# A nanobody against a Lacibacter lipocalin family protein

The surface this nanobody covers is built mainly from two helical stretches of its target, a lipocalin family protein from Lacibacter. One presents tyrosines and a leucine, the other mixes similar residues with glutamates, and nearby loops and a strand complete the patch. All structures and outcomes here come from computation, with no experiment behind them.

Target sequence: MKKLLFCLFLLTAVFSCRKPQDTPALQNILTQGTWRISLLRNNGNNITYLYTGWQFTFNADKTMQVTDGVTTYNGTWTENPQGDTFELDISSTELELEYISKLWHNELLNPKQVLFHNDRNNPTQELQFTKL

Starting nanobody: QVQLVESGGGLVQAGGSLRLSCAASRSISGPLIMGWYRQAPGKQRELVADISYRGATNYADSVKGRFTIARDNAKNTAYLQMNSLKPEDTAVYYCNALTLNPRFPNLWGQGTQVTVSS

Co-folded model of the target and the binder:
Amino acid sequence: MKKLLFCLFLLTAVFSCRKPQDTPALQNILTQGTWRISLLRNNGNNITYLYTGWQFTFNADKTMQVTDGVTTYNGTWTENPQGDTFELDISSTELELEYISKLWHNELLNPKQVLFHNDRNNPTQELQFTKL
Amino acid sequence: QVQLVESGGGLVQAGGSLRLSCAASRSISGPLIMGWYRQAPGKQRELVADISYRGATNYADSVKGRFTIARDNAKNTAYLQMNSLKPEDTAVYYCNALTLNPRFPNLWGQGTQVTVSS
């Protein structure tokens, strides 16, 4: 049985042990299943209703799709390697999709629910996806 | 400079009607949401109605069936038709626009007084 934590310390000991990442990456969470926006707030105003019916798919190749069952929009998503930001770039003339096509900061990452804020220190906007 | 220009307030008897207008500067992309909040003396500002660029509307329960919001995206202008006005509708009405500008995501008008006499 192999363990990833063991290292060789003989003549080839120039290689250090590496641990798995301590925090989950968005890619491991978002690429599983489809998602809906379950909360969008701006300065306390809940505007989630603007996103009713849209489903989001995030692919491992950093592409994404948003669909309402009639129209499908394509885009890209990225994450900062430090694991603290998330950015959407959705190709659409729909202002609702343009509004969320920006940089977000990670707040809470769970396998079924991810929460973001627009500003780490003084958040005025909240965006939450929930897995379908 | 982006501005919201409000018009249409005034004094009206109970049961009457008023139409508010709010125009946003052409220099911004069409606001995601345009709408009105109102504030009566000593009370918190509250949402009255808003409308998205796609035409989705949201109304406070207290105005449903009496008020209608519409927008003309070509003019960046929203309209609030207020019918069957009650003394409880007396307040300063503020136009609001939610924009794509990350520095100024919310624009507010200067407010217009609506007074409904009994």

Numbering is sequential along each chain and follows no antibody scheme. At the start, the binder's CDR1 lies over target Ile47, Leu50, Leu95, Glu96 and Tyr99. CDR2 reaches target Tyr49, Trp54 and Glu94 through Glu96, while CDR3 meets target Asn42, Glu98 and Tyr99. Each mutant is made from the reference, the best design so far, and compared with it. Replacements always name binder residues.

## CDR2 beside target Tyr49 and Leu50

The first mutant is Ser52Lys, at a CDR2 serine that only grazes target Leu50 and Glu96. The result is a predicted loss, and the mutant cannot be placed reliably on the target. Lysine might pair with a glutamate, but this spot may be too tight for its long side chain.

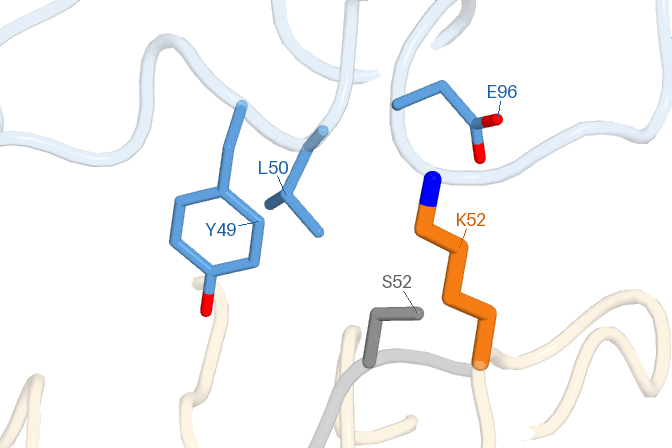
Ser52Lys near target Tyr49, Leu50 and Glu96, with the old side chain in gray, the new one in orange and target residues in blue. Only one of the repeated predictions is pictured each time, with dashes for its possible hydrogen bonds; only those that persist from model to model count as bonds in the text.

Asp50Ser changes a CDR2 residue that hydrogen-bonds to target Tyr49. It brings a large predicted gain and becomes the reference. Serine keeps that bond, and new hydrogen bonds appear further along the loop: binder Ser52 and the backbone of binder Tyr53 reach target Glu96, and binder Arg54 reaches the backbone of target Leu50. In exchange, binder Tyr37 loses its bond to target Asn45, Arg54 its salt bridge to target Glu94, and binder Leu98 its packing against target Asn42. A smaller, uncharged residue probably lets CDR2 settle closer to this acidic surface.

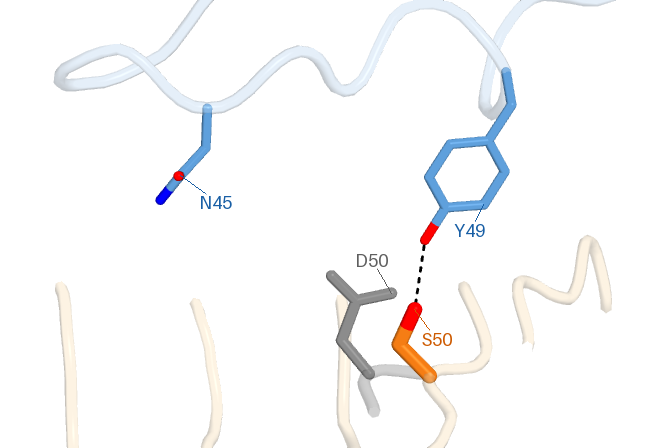
Asp50Ser with target Asn45 and Tyr49.

## The loops around target Leu95 and Tyr99

Tyr53Ser and Leu98Phe come together. Binder Tyr53, in CDR2, rests against target Glu94 and Leu95 and bonds to Glu96 through its backbone; binder Leu98, in CDR3, lightly brushes target Asn42, Ile47 and Tyr99. The pair gives a large predicted loss, with no dependable bound arrangement. One ring is removed and another added, and this mutant cannot separate their effects.

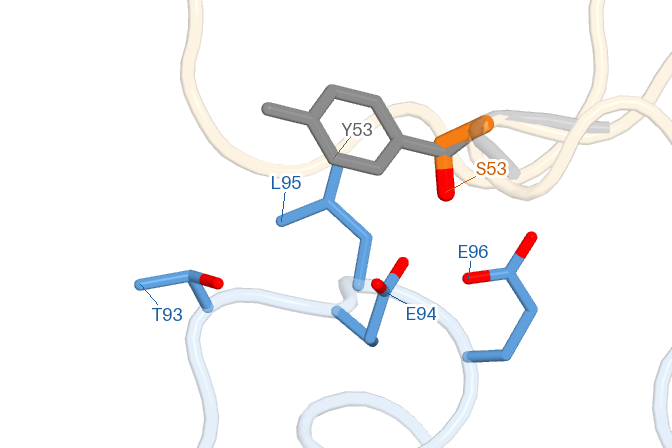
Tyr53Ser near target Glu94, Leu95 and Glu96, with the mutant laid onto the earlier design's pose.

The next mutant combines Gly30Asp with Leu98Ile. Gly30, in CDR1, sits just within reach of target Leu95, and Leu98 has its light contacts with target Asn42, Ile47 and Tyr99. A large predicted loss follows, and the placement is uncertain. Aspartate may be repelled by the target's glutamates, or isoleucine's branching may fit poorly.

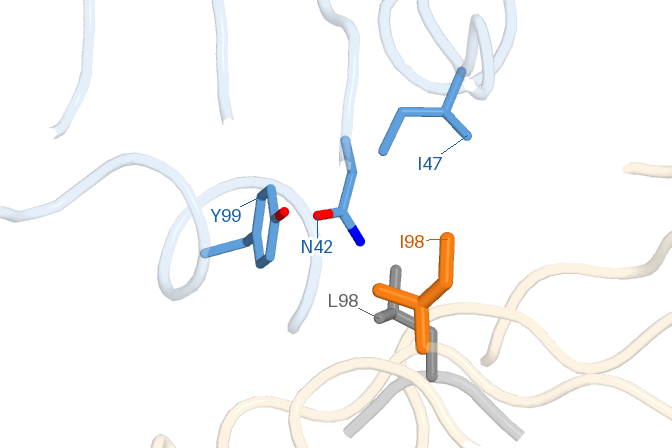
Leu98Ile with target Asn42, Ile47 and Tyr99.

Gly30Arg puts a positive charge at the same glycine beside target Leu95. This is a predicted loss. The arginine lies against Leu95 and forms a salt bridge with target Glu98, while binder Leu100 loses its contact with Leu95. The new interactions may simply not make up for the displaced hydrophobic contact in this background.

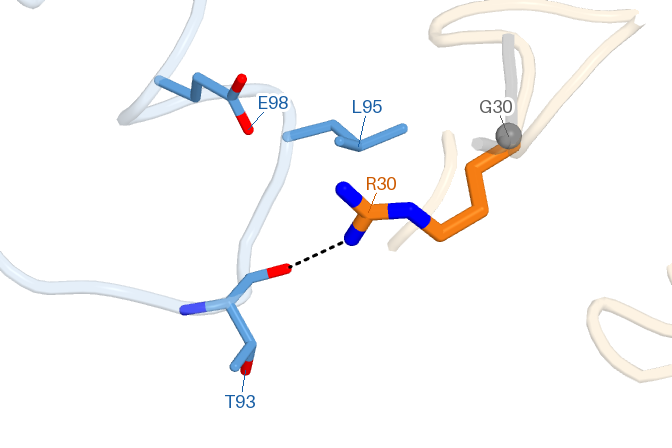
Gly30Arg with target Thr93, Leu95 and Glu98.

Leu32Trp is paired with Thr57Ser. Leu32, in CDR1, nestles among target Leu50, Leu95, Glu96 and Tyr99, whereas Thr57, in CDR2, only skims target Tyr49. The predicted loss is large, and no trustworthy complex emerges. Crowding by tryptophan in so enclosed a position is the likelier cause, although Thr57Ser cannot be excluded.

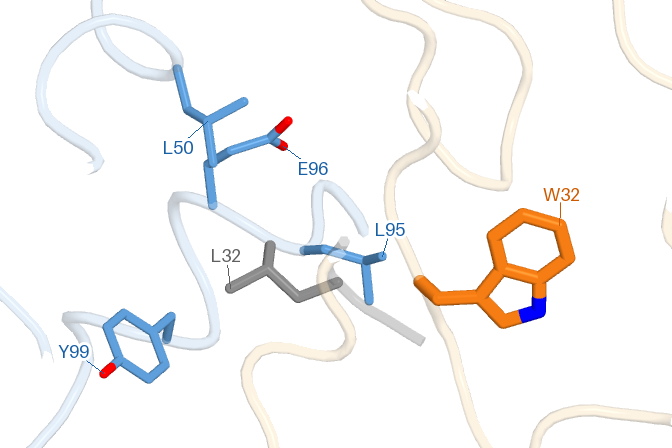
Leu32Trp with target Leu50, Leu95, Glu96 and Tyr99.

Leu100Phe enlarges a CDR3 residue that sits against target Leu95, Glu98 and Tyr99. It produces a large predicted loss and leaves the binding mode unresolved. Both side chains are hydrophobic, which suggests that shape matters here: a rigid ring may not fit where leucine does.

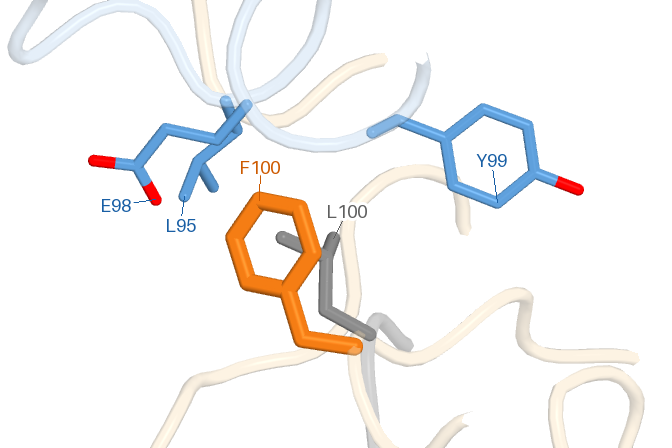
Leu100Phe with target Leu95, Glu98 and Tyr99.

## CDR1 and CDR2 around target Glu96

Tyr53Ser now appears alone, removing the ring that covers target Glu94 and Leu95 from a residue whose backbone bonds to Glu96. The outcome is a predicted loss. Serine still touches Leu95 and hydrogen-bonds to Glu96, and binder Arg54 regains its salt bridge with target Glu94. However, binder Ser52 loses its contact with target Leu50 and its bond to Glu96, and Arg54 lets go of the Leu50 backbone. In this background the substitution seems to unsettle the bonds that arrived with Asp50Ser.

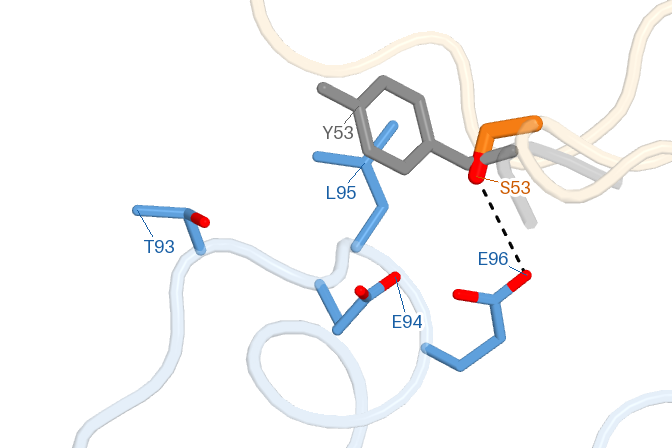
Tyr53Ser with target Thr93, Glu94, Leu95 and Glu96.

Ser52Arg and Arg54Leu move the arginine within CDR2. In the reference, binder Ser52 touches target Leu50 and bonds to Glu96. Binder Arg54 bonds to the backbones of target Leu50 and Thr52, lies along target Trp54 and Glu96, and bonds to Glu96 through its own backbone. The mutant shows a large predicted loss and finds no convincing position. Leucine cannot supply arginine's side-chain hydrogen bonds, and arginine at 52 may be too long, as lysine appears to be.

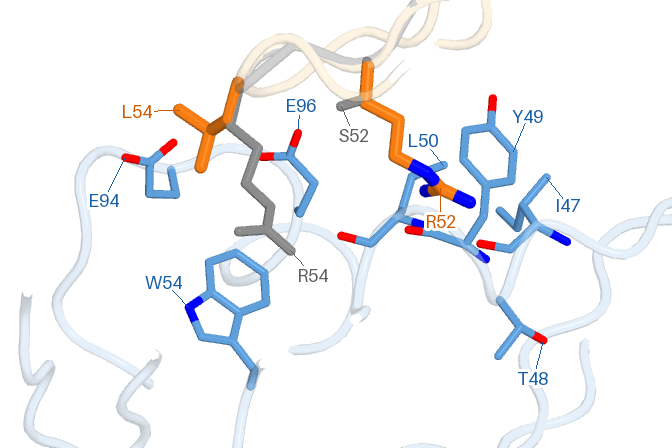
Arg54Leu and Ser52Arg near target Leu50, Trp54, Glu94 and Glu96, with the mutant laid onto the earlier design's pose.

Leu32Ile and Ser50Asn alter the leucine surrounded by target Leu50, Leu95, Glu96 and Tyr99 and the serine bonded to target Tyr49. Together they cause a large predicted loss, without a reliable model of the complex. Isoleucine moves the branch point, and asparagine restores roughly the bulk of the original aspartate; either could disturb a close fit.

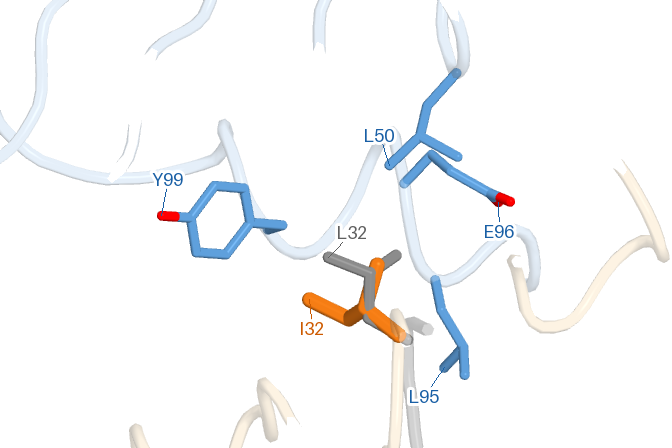
Leu32Ile with target Leu50, Leu95, Glu96 and Tyr99.

Leu32Arg and Tyr53Arg replace two residues that both contact target Leu95 and Glu96. Again the predicted loss is large and the placement doubtful. Positive charge might seem suited to the nearby glutamates, but an arginine at 32 would probably have to bury its charge among hydrophobic side chains. The share due to Tyr53Arg is unknown.

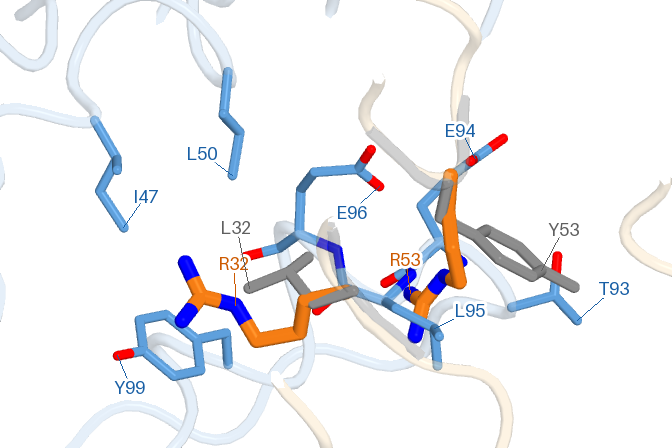
Leu32Arg and Tyr53Arg near target Leu50, Glu94, Leu95, Glu96 and Tyr99, with the mutant laid onto the earlier design's pose.

Leu32Asp and Arg54Asn change the leucine between target Leu50 and Leu95 and the arginine that reaches target Trp54 and the neighboring backbone. This too is a large predicted loss, with no settled binding mode. Aspartate would bring a negative charge beside target Glu96, and asparagine is probably too short to take over the arginine's bonds.

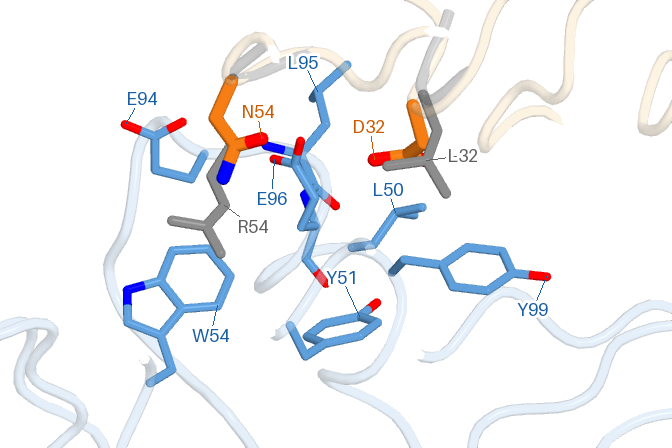
Arg54Asn and Leu32Asp near target Leu50, Trp54, Leu95, Glu96 and Tyr99, with the mutant laid onto the earlier design's pose.

Arg54Ser shortens only the side chain that bonds to the backbones of target Leu50 and Thr52 and lies against target Trp54 and Glu96. That suffices for a large predicted loss, and the mutant cannot be docked with any certainty. Arginine's reach and hydrogen-bond donors appear important, consistent with both double mutants that remove it.

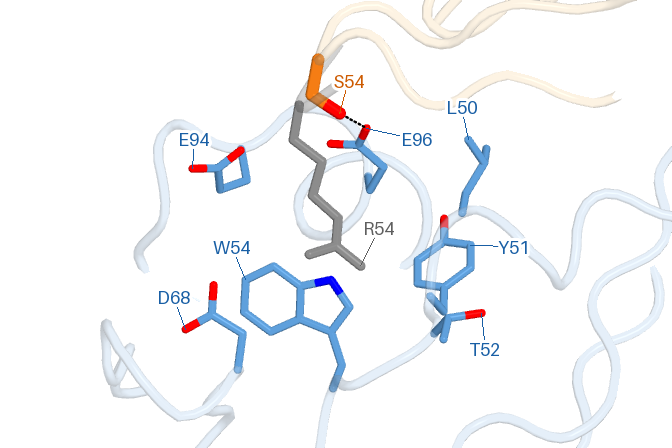
Arg54Ser with target Leu50, Thr52, Trp54, Glu94 and Glu96.

Tyr53Leu substitutes an aliphatic side chain for the ring over target Glu94 and Leu95. The predicted loss is large, and no credible complex forms. Since serine retains a defined placement here, hydrophobicity alone does not seem to be what this position needs.

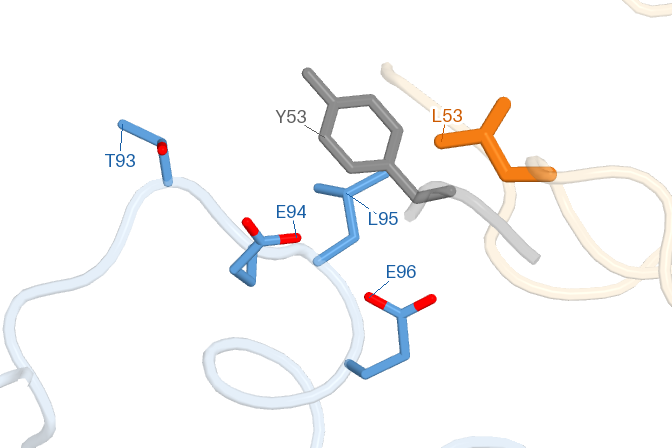
Tyr53Leu with target Thr93, Glu94, Leu95 and Glu96.

Tyr53Thr changes the same tyrosine, together with Thr57Ala at the fringe of target Tyr49. They yield a large predicted loss and an uncertain orientation. Leucine and threonine are both branched, which might be awkward at 53, but Thr57Ala clouds the comparison.

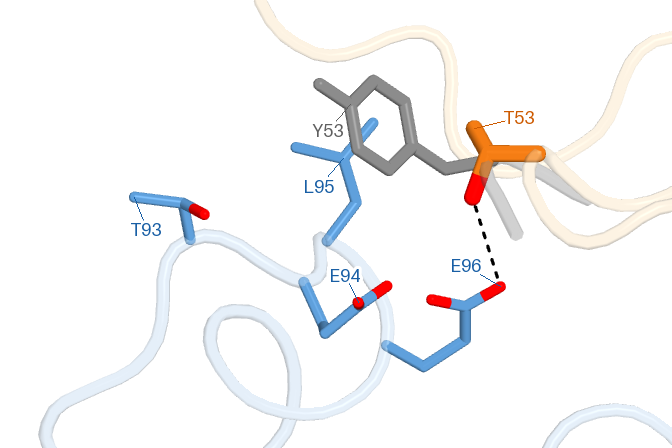
Tyr53Thr with target Thr93, Glu94, Leu95 and Glu96.

## The rim of the site, from target Asn42 to Leu95

Gly30Arg and Leu98Phe are combined, replacing the glycine at the edge of target Leu95 and the leucine loosely touching target Asn42, Ile47 and Tyr99. The pair delivers a predicted gain and becomes the reference, with Ser50 retained. Arg30 again meets Leu95 and forms its salt bridge with target Glu98, and binder Leu100 again loses Leu95. Binder Phe98 now rests against target Asn42 and Tyr99, and binder Ala56 gains contact with target Leu50.

Because Gly30Arg alone is a predicted loss, adding Phe98 makes the difference, plausibly by filling space that leucine leaves open. Whether Phe98 would help without Arg30 is unknown; its earlier pairing with Tyr53Ser shows that it does not help in every setting.

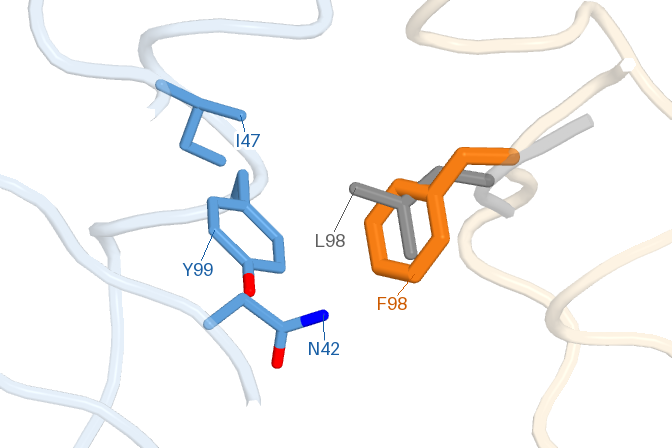
Leu98Phe with target Asn42, Ile47 and Tyr99.

Pro31Ile is tried with Tyr53Ser. Pro31, in CDR1, has only marginal contact with target Leu95, while Tyr53 in this reference lies against Leu95 and bonds to target Glu96 through its backbone. A predicted gain results, and both replacements are carried forward. Ile31 remains marginal, Ser53 keeps both of the tyrosine's interactions, and binder Leu100 recovers its contact with Leu95.

The contacts do not fully explain why Ser53 is acceptable now. Removing proline may let CDR1 adjust, or Arg30 and Phe98 together may have made the tyrosine dispensable. Neither replacement is tested alone on this background.

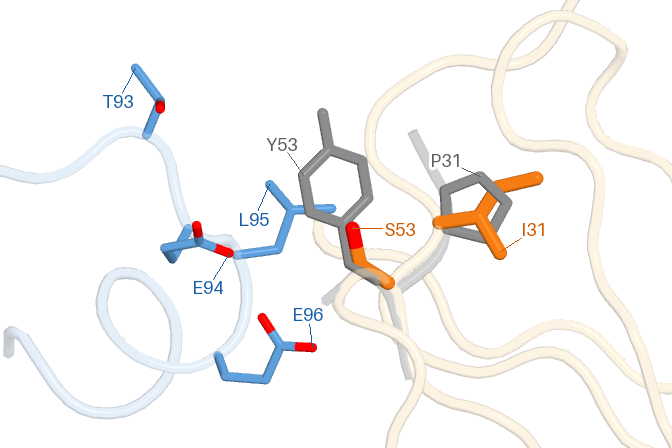
Tyr53Ser and Pro31Ile with target Thr93, Glu94, Leu95 and Glu96.

Ile31Gly and Ser53Ala trim both positions. Ile31 just reaches target Leu95, and Ser53 touches Leu95 while its backbone bonds to target Glu96. The mutant registers a predicted loss. Gly31 stays at the margin, but Ala53 keeps no consistent contact with the target. Binder Leu32 loses target Leu50, Leu95 and Glu96, while binder Leu100 picks up Leu50 and Glu96. The nanobody seems to shift across the site, perhaps through added flexibility at 31 or the missing hydroxyl at 53.

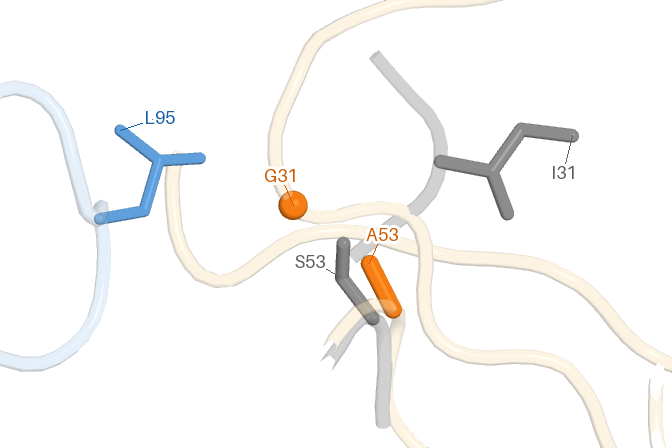
Ser53Ala and Ile31Gly near target Leu95, with the old binder laid onto the new pose.

## What this target wants from a binder

The best design carries Gly30Arg, Pro31Ile, Asp50Ser, Tyr53Ser and Leu98Phe. It represents a large predicted gain over the start, and its interface is modelled with confidence.

Final nanobody: QVQLVESGGGLVQAGGSLRLSCAASRSISRILIMGWYRQAPGKQRELVASISSRGATNYADSVKGRFTIARDNAKNTAYLQMNSLKPEDTAVYYCNAFTLNPRFPNLWGQGTQVTVSS

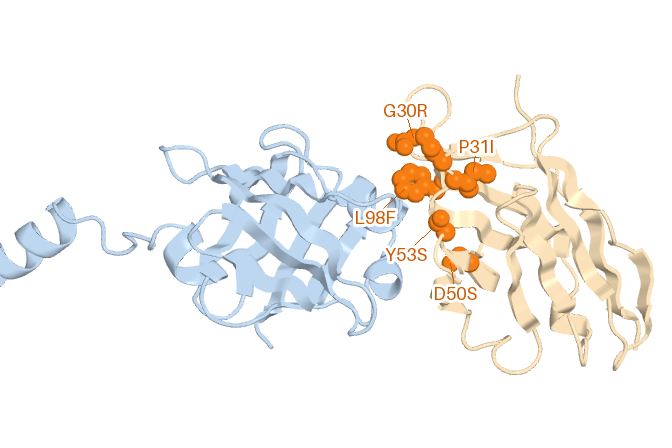
The whole final complex, with the target in pale blue, the binder in pale orange and the side chains that differ from the start as orange spheres.

The predictions favor closely fitting aliphatic side chains over the target's hydrophobic patch. Binder Leu32 sits among target Leu50, Leu95, Glu96 and Tyr99, binder Leu100 covers Leu95, Glu98 and Tyr99, and the untested binder Ile33 meets target Ile47 and Leu50. Every mutant that changes Leu32 is a large predicted loss, though each also carries another replacement.

In CDR2, they favor small polar residues around a long arginine. Binder Ser50 bonds to target Tyr49, binder Ser52 and the backbone of Ser53 bond to target Glu96, and binder Arg54 reaches the backbones of target Leu50 and Thr52 beside Trp54. The evidence is clearest for Ser50 and Arg54, each tested by a single replacement.

At the rim, the preferences depend on context. Binder Arg30, paired with target Glu98, is favored alongside binder Phe98 against target Tyr99, and Ser53 is favored only with these and Ile31 present. The predictions argue against aspartate at binder position 50, long basic side chains at 52, leucine at 53, shortening Arg54, and phenylalanine at 100. They also caution against adding positive charge merely because glutamates are near, since a new salt bridge can accompany a predicted loss.